# A nanobody against the helical face of an MmcQ/YjbR protein

A phenylalanine on a helix, with glutamates to one side and an arginine and a glutamine to the other, marked the binding site on this bacterial MmcQ/YjbR family DNA-binding protein. All structures and effects described here were predicted, and none was measured.

Target sequence: MGYPWLDEYCTAKRGAVRDYKVEWDAVRYLLCDKMFAMRGTEKTGRAIITLKLLPEEGEFLRRQYADIIPGYYMNKQHWNSVYLDGAVPEDVLRGMVDKSYELLLASLTKQQRAQVTGE

Starting nanobody: QVQLVESGGGSVQAGGSLRLSCAASGSVGDIAIIGWYRQAPGKQRELVAAIDSFGPKSYADFVKGRFTISRDNAKNTVYLQMNSLKPEDTAVYYCKAYVMDRARPGGSNHYWGQGTQVTVSS

The predicted pose of the binder on its target:
């Protein structure tokens, strides 16, 4: 596996909750019951992580990296899947996780954000 | 809520170099993508180069390694280093930013600068 750090990186996000979704055989990373990342398998059996981005950012990255594709399990406008056996640089994948978390954090209510950030 | 101000345009002979700057102000922390477009007389605007806030860059095919986009986060400024300039690079160069919309989660707003003229003579 090319990203052994990935599970810990996602789980270490402030307020993140890791769970296992038996029905999908997938690990989810949640903030306030909303998902910012899901690690699982696409239909041909390859491991992926699925992350939320602005549609324009997703399109931007997919043009540059063949191993980033439209998301399998969620709406394809915002969700993007990354092959974990592929060639996406570690810093790009790390940045995608950060962006997905930040998008989710921005969607929270003011009170929820304060609870997550310690305010 | 982002303002973009371009500078560094001007006239240069073919083979020369110019460095364009785009200074961003306002809600700069919400900029997701920022870059350069150009428009020659009678043509449509076209992408030249862009950079995502966490680093990845994209270049149009016609650049062919002649231009380099870079970002100085401390100054909230994006640069386009233009080398080996050709007369066909003559155009107005515009800075464009895609900014996360905090009122519409998952959405973005698009902002343009006023443009800076680049003229390359043979």
């Amino acid at each position: 596996m090319g990203y052994p750090w990935l599970d810990e990186y996602c789980t270490a996000k402030r307020g993140a909750v890791r769970d296992y979704k038996v029905e999908w055989d997938a690990v989810r990373y949640l903030l306030c019951d909303k998902m910012f990342a899901m690690r699982g398998t696409e239909k041909t059996g390859r491991a992926i992580i699925t992350l939320k981005l602005l549609p324009e950012e997703g399109e931007f990255l997919r043009r540059q990296y063949a191993d980033i594709i439209p998301g399998y399990y969620m709406n394809k406008q915002h969700w993007n899947s990354v092959y974990l056996d592929g060639a996406v640089p570690e810093d790009v994948l790390r940045g995608m996780v950060d962006k997905s978390y930040e998008l989710l954090l921005a969607s929270l209510t003011k009170q929820q954000r304060a609870q997550v950030t310690g305010e | 809520q982002v303002q973009l101000v371009e500078s560094g345009g001007g006239s240069v002979q073919a083979g020369g170099s110019l460095r364009l700057s785009c200074a961003a102000s306002g809600s700069v922390g919400d900029i997701a993508i920022i870059g350069w477009y150009r428009q020659a007389p009678g043509k449509q605007r076209e992408l030249v180069a862009a950079i995502d806030s966490f680093g990845p860059k994209s270049y149009a095919d016609f650049v062919k390694g002649r231009f380099t986009i870079s970002r100085d986060n401390a100054k909230n400024t994006v640069y386009l280093q233009m080398n080996s300039l050709k007369p066909e690079d003559t155009a107005v160069y515009y800075c464009k930013a895609y900014v996360m919309d905090r009122a519409r989660p998952g959405g973005s707003n698009h902002y343009w600068g006023q443009g800076t003229q680049v003229t390359v003579s043979s």

Numbering runs sequentially along each chain and follows no antibody scheme. The nanobody's CDR1 and CDR2 gathered around that phenylalanine, target F60, while CDR3 reached target E56, H78, L103 and S107. Each step was made on the baseline, the best design up to that point, and compared with it.

## The loops around target F60

The first step combined A32Y and I33K in CDR1 with M100L in CDR3, and predicted affinity fell sharply. Binder A32 had rested on target E57, I33 on target E56, E57 and F60, and M100 on target L103. The variant could not be placed reliably, and no single change could be blamed.

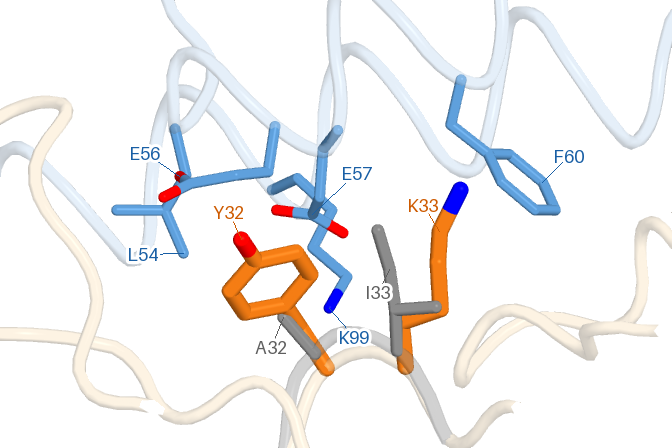
I33K and A32Y laid onto the earlier pose near target E56, E57 and F60, with old side chains gray, new ones orange and target residues blue. Here and below, any dashes link polar atoms that lie close in one sampled model; the text counts only contacts that most of the models share.

S53A, in CDR2, ranked far lower. The serine had hydrogen-bonded to target K99, which alanine only grazed. Losing the hydroxyl probably left the lysine less well accommodated in this version of the loop.

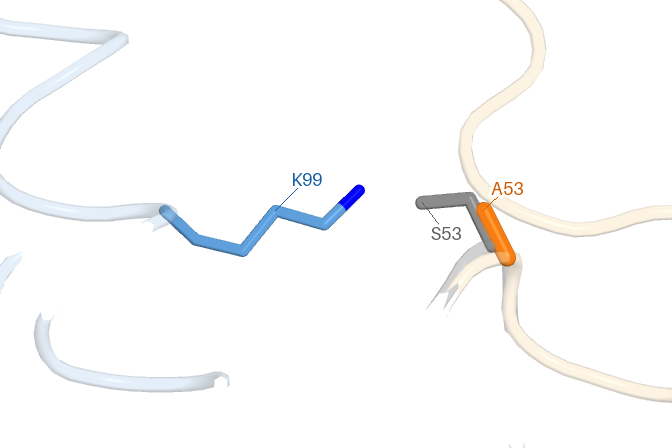
S53A beside target K99.

With I51R and P56W in CDR2, predicted binding was greatly reduced. Binder I51 had scarcely reached target F60, whereas P56 had sat against target L61. No dependable pose emerged; either larger side chain might have distorted the loop.

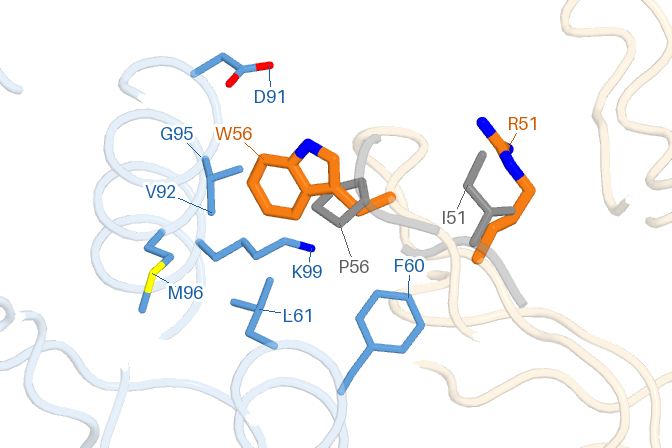
P56W and I51R near target F60, L61 and V92.

Pairing K57A in CDR2 with Y98W in CDR3 was expected to hurt badly. Binder K57 had made a backbone hydrogen bond to target Q64, and Y98 had leaned on target E56. Alanine can preserve a backbone bond, so suspicion fell on the bulky tryptophan, but the pose was too uncertain to tell.

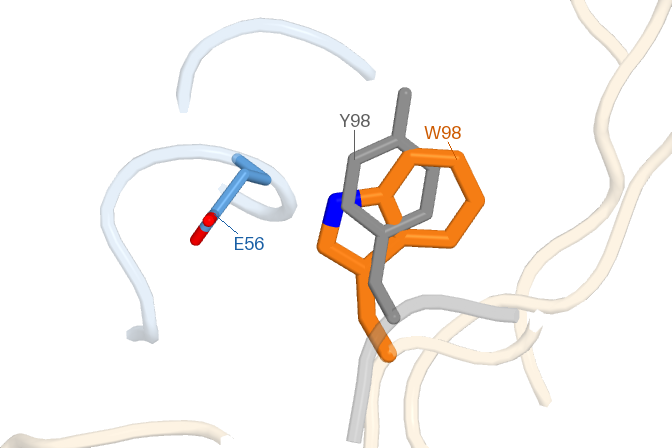
Y98W beside target E56.

P56S alone ranked far lower. The CDR2 proline had covered target L61, and with serine the complex could not be modelled convincingly. Proline offers a small nonpolar surface and restrains the backbone, a combination that neither serine nor the earlier tryptophan was likely to reproduce.

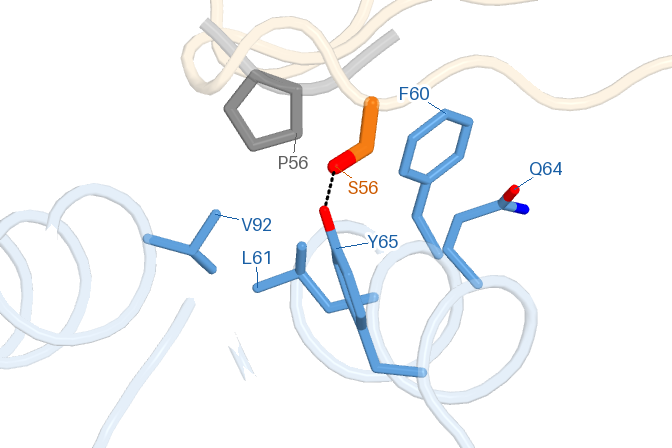
P56S near target F60, L61 and V92.

Predicted affinity rose with K57I in CDR2 and G107S in CDR3. Binder I57 only brushed target F60 and Q64, without the former backbone bond, and binder position 107 stayed at the fringe of target L54. Binder P105 gained packing against target A106, but the contacts did not clearly explain the improvement. Both changes entered the baseline.

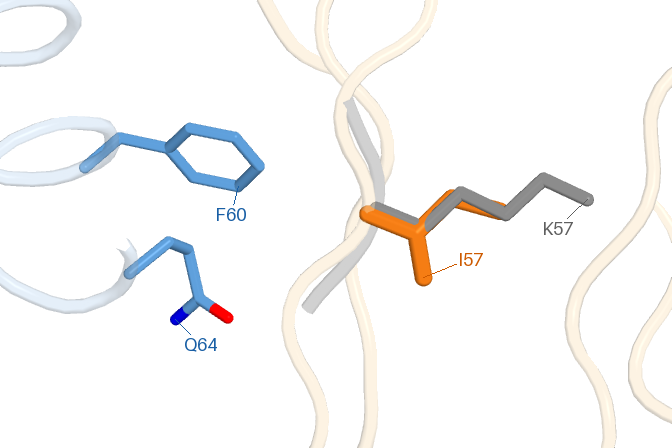
K57I beside target F60 and Q64.

S58R, in CDR2, greatly reduced predicted binding. The serine had lain against target F60 and Q64, and the arginine variant had no trustworthy pose. A long, positive side chain was plausibly unwelcome so near target R63.

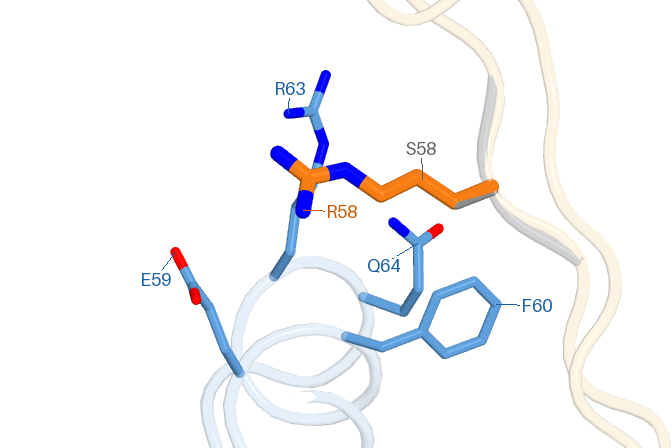
S58R laid onto the earlier pose near target F60, R63 and Q64.

Together, S53R and S58L ranked far below the baseline. These changes replaced the CDR2 serines that had met target K99 and target F60 and Q64, respectively, and left the binding geometry unresolved. Arginine may have repelled K99, although leucine's share could not be separated.

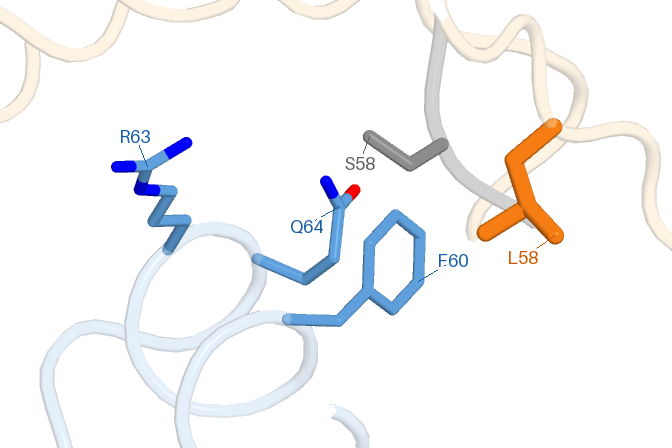
S58L beside target F60, R63 and Q64.

## The CDR3 contacts and the edge of CDR2

Y98I, in CDR3, improved predicted binding and was carried forward. Isoleucine lay against target E56 as tyrosine had, and binder H110 now packed on that glutamate too. The smaller residue may have let the loop settle closer, consistent with the earlier result involving tryptophan.

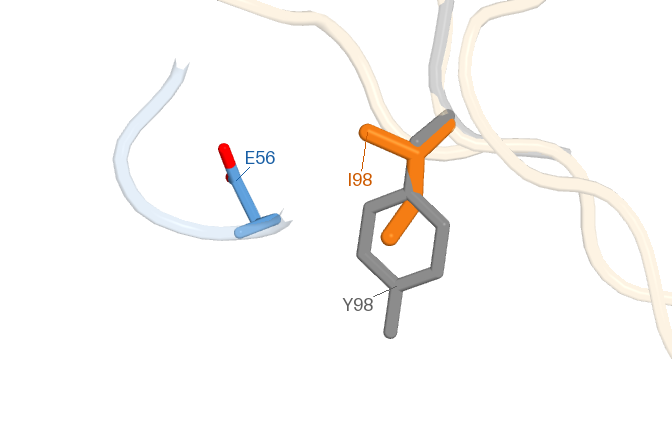
Y98I beside target E56.

The next step made I33V, S58V and P105K, one change in each CDR, and predicted affinity fell steeply. Both valines touched target F60, but binder V33 no longer reached target E56 or E57. Binder K105 hydrogen-bonded to the backbone of target S107 while bringing its charge close to target K34. Lost packing and repulsion could each have contributed.

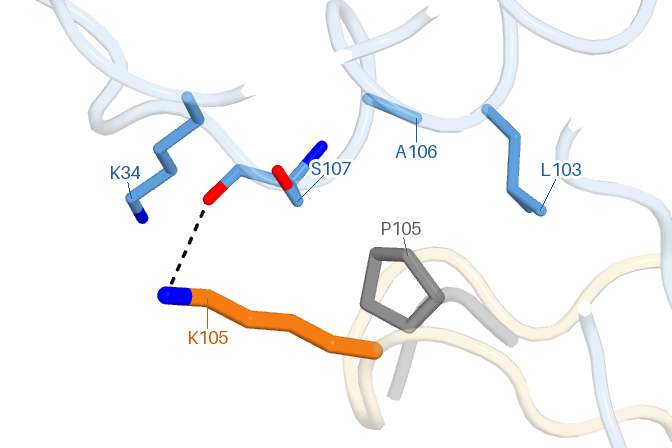
P105K near target K34, A106 and S107.

S58A in CDR2, with G106D and S107V in CDR3, left predicted binding essentially unchanged, so the baseline stood. Alanine kept the packing on target F60 and Q64, and valine hardly met target L54. Binder D106 retained the backbone bond to target H78 and added a salt bridge to target K52, while binder M100 traded target L54 for A106. The new charge pair brought no evident net benefit.

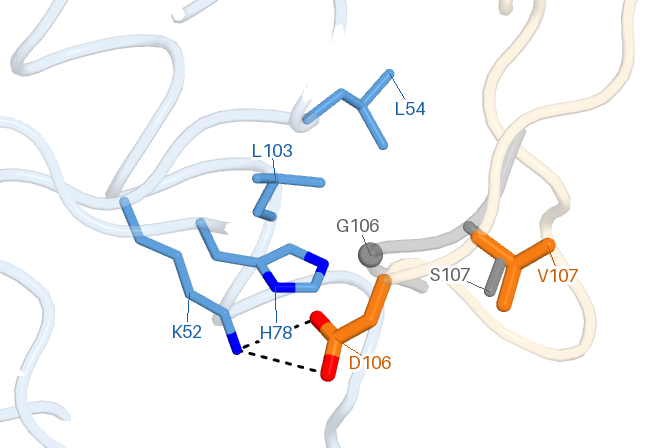
G106D and S107V near target K52, L54 and H78.

A50P in CDR2 and P105G in CDR3 were expected to hurt severely. Binder A50 had only skimmed target F60, while P105 had rested on target A106 and S107. No reliable pose was found. Proline might have disrupted the strand entering CDR2, or glycine might have loosened CDR3.

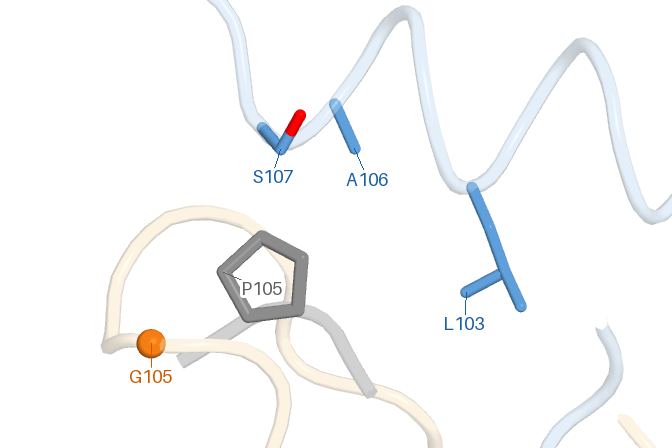
P105G laid onto the earlier pose near target L103, A106 and S107.

The variant with S58W in CDR2 and R102Y in CDR3 ranked lower. Tryptophan kept serine's contacts with target F60 and Q64, and tyrosine packed against target A106, which arginine had hardly reached. These contacts did not account for the decline.

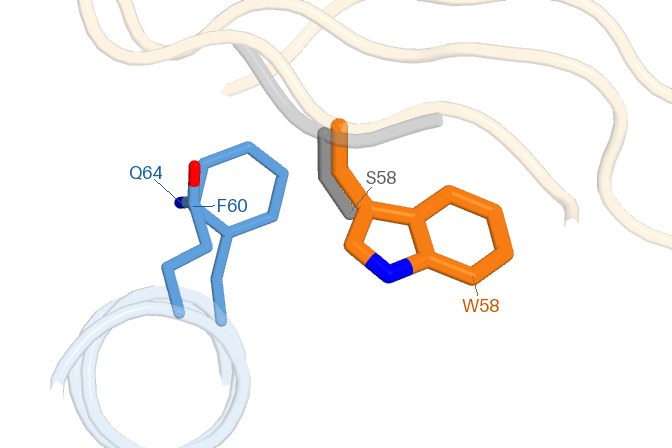
S58W beside target F60 and Q64.

## The charged rim of the site

Predicted affinity rose with D52L and S58D in CDR2 and S107D in CDR3, and all three joined the baseline. Binder D52 had formed a salt bridge with target K99 but sat near the like charge of target E57. Leucine removed that conflict and extended the packing on target E57 and F60 to L61. Binder D58 added a salt bridge to target R63 and a hydrogen bond to Q64, while binder D107 remained peripheral.

Elsewhere, binder F54 gained target M96, binder P56 gained target V92, and binder R102 paired with target E102. Binder S53 lost its bond to target K99, so that bond was apparently dispensable in this setting. Both CDR2 changes made chemical sense, but neither was tested alone.

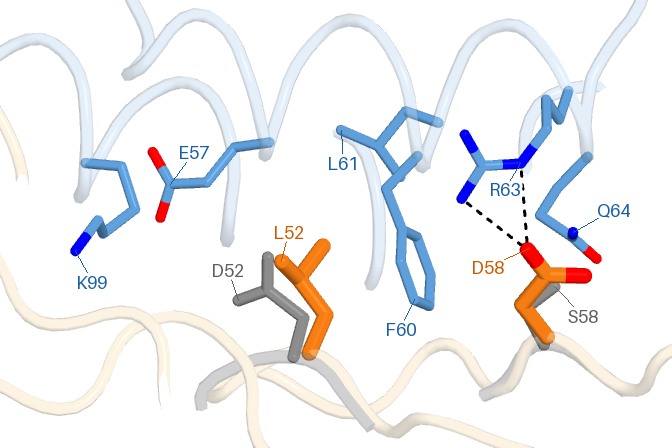
D52L and S58D among target E57, F60, L61, R63, Q64 and K99.

Combining I33T, I57Y and P105S across the three CDRs greatly reduced predicted binding. Binder Y57 made a backbone bond to target Q64, and binder S105 bonded to the backbone of target L103. However, threonine gave up the packing on target E56, E57 and F60, and serine that on target A106. The new bonds apparently could not compensate.

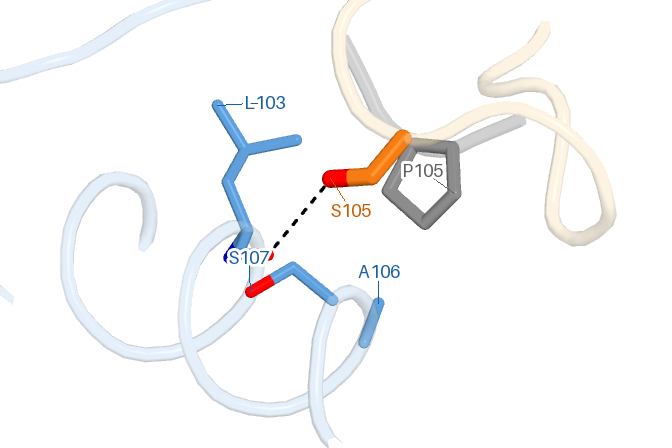
P105S near target L103, A106 and S107.

A32R in CDR1 and I57M in CDR2 ranked about level with the baseline and were not kept. Arginine added a salt bridge to target E57 and a bond to the backbone of target K99, but approached that lysine's positive charge. Methionine remained marginal to the interface. Binder R102 lost its salt bridge with target E102, so gains and losses may have cancelled.

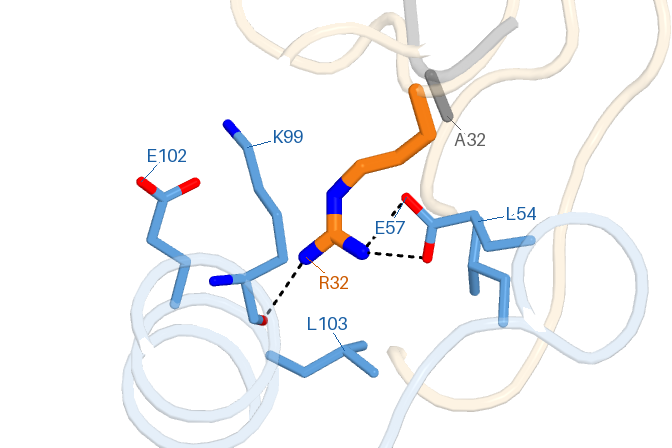
A32R near target L54, E57, K99 and E102.

With S108N in CDR3, predicted affinity fell. Asparagine preserved the hydrogen bond to target E56 and added packing on target L54, so the contacts offered no clear reason.

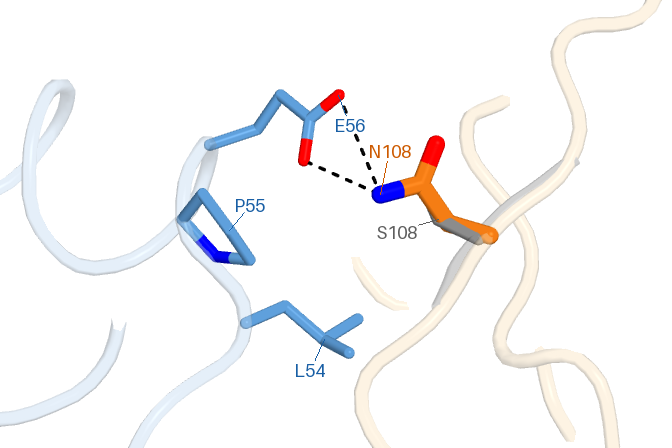
S108N beside target L54, P55 and E56.

## What the surface asks of a binder

The best design carried D52L, K57I, S58D, Y98I and G107D relative to the start, and ranked far higher, with a confidently predicted interface.

Final nanobody: QVQLVESGGGSVQAGGSLRLSCAASGSVGDIAIIGWYRQAPGKQRELVAAILSFGPIDYADFVKGRFTISRDNAKNTVYLQMNSLKPEDTAVYYCKAIVMDRARPGDSNHYWGQGTQVTVSS

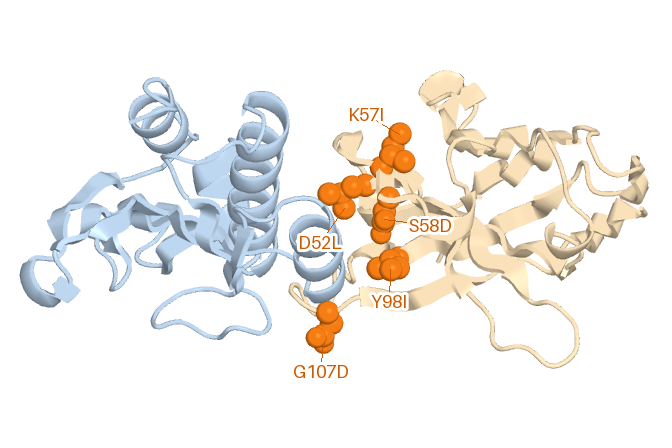
The whole final complex, with the target pale blue, the binder pale orange and side chains differing from the start as orange spheres.

The predictions favored nonpolar cover around target F60, L61 and V92, supplied by binder I33, L52, F54 and P56. At the rim they favored a design with complementary charges, binder D58 facing target R63 and binder R102 facing target E102. Around target E56, they preferred isoleucine to tyrosine at binder position 98 and serine to asparagine at 108, with binder H110 also hydrogen-bonding there. Binder M100 and P105 supplied packing along the target helix from L103 to S107.

Among isolated binder changes, the predictions most disfavored S53A, P56S and S58R. Every variant that replaced binder I33 or P105 also ranked far lower, though always alongside other changes. Overall, they favored preserving this close packing, since extra hydrogen bonds or salt bridges did not reliably raise predicted affinity.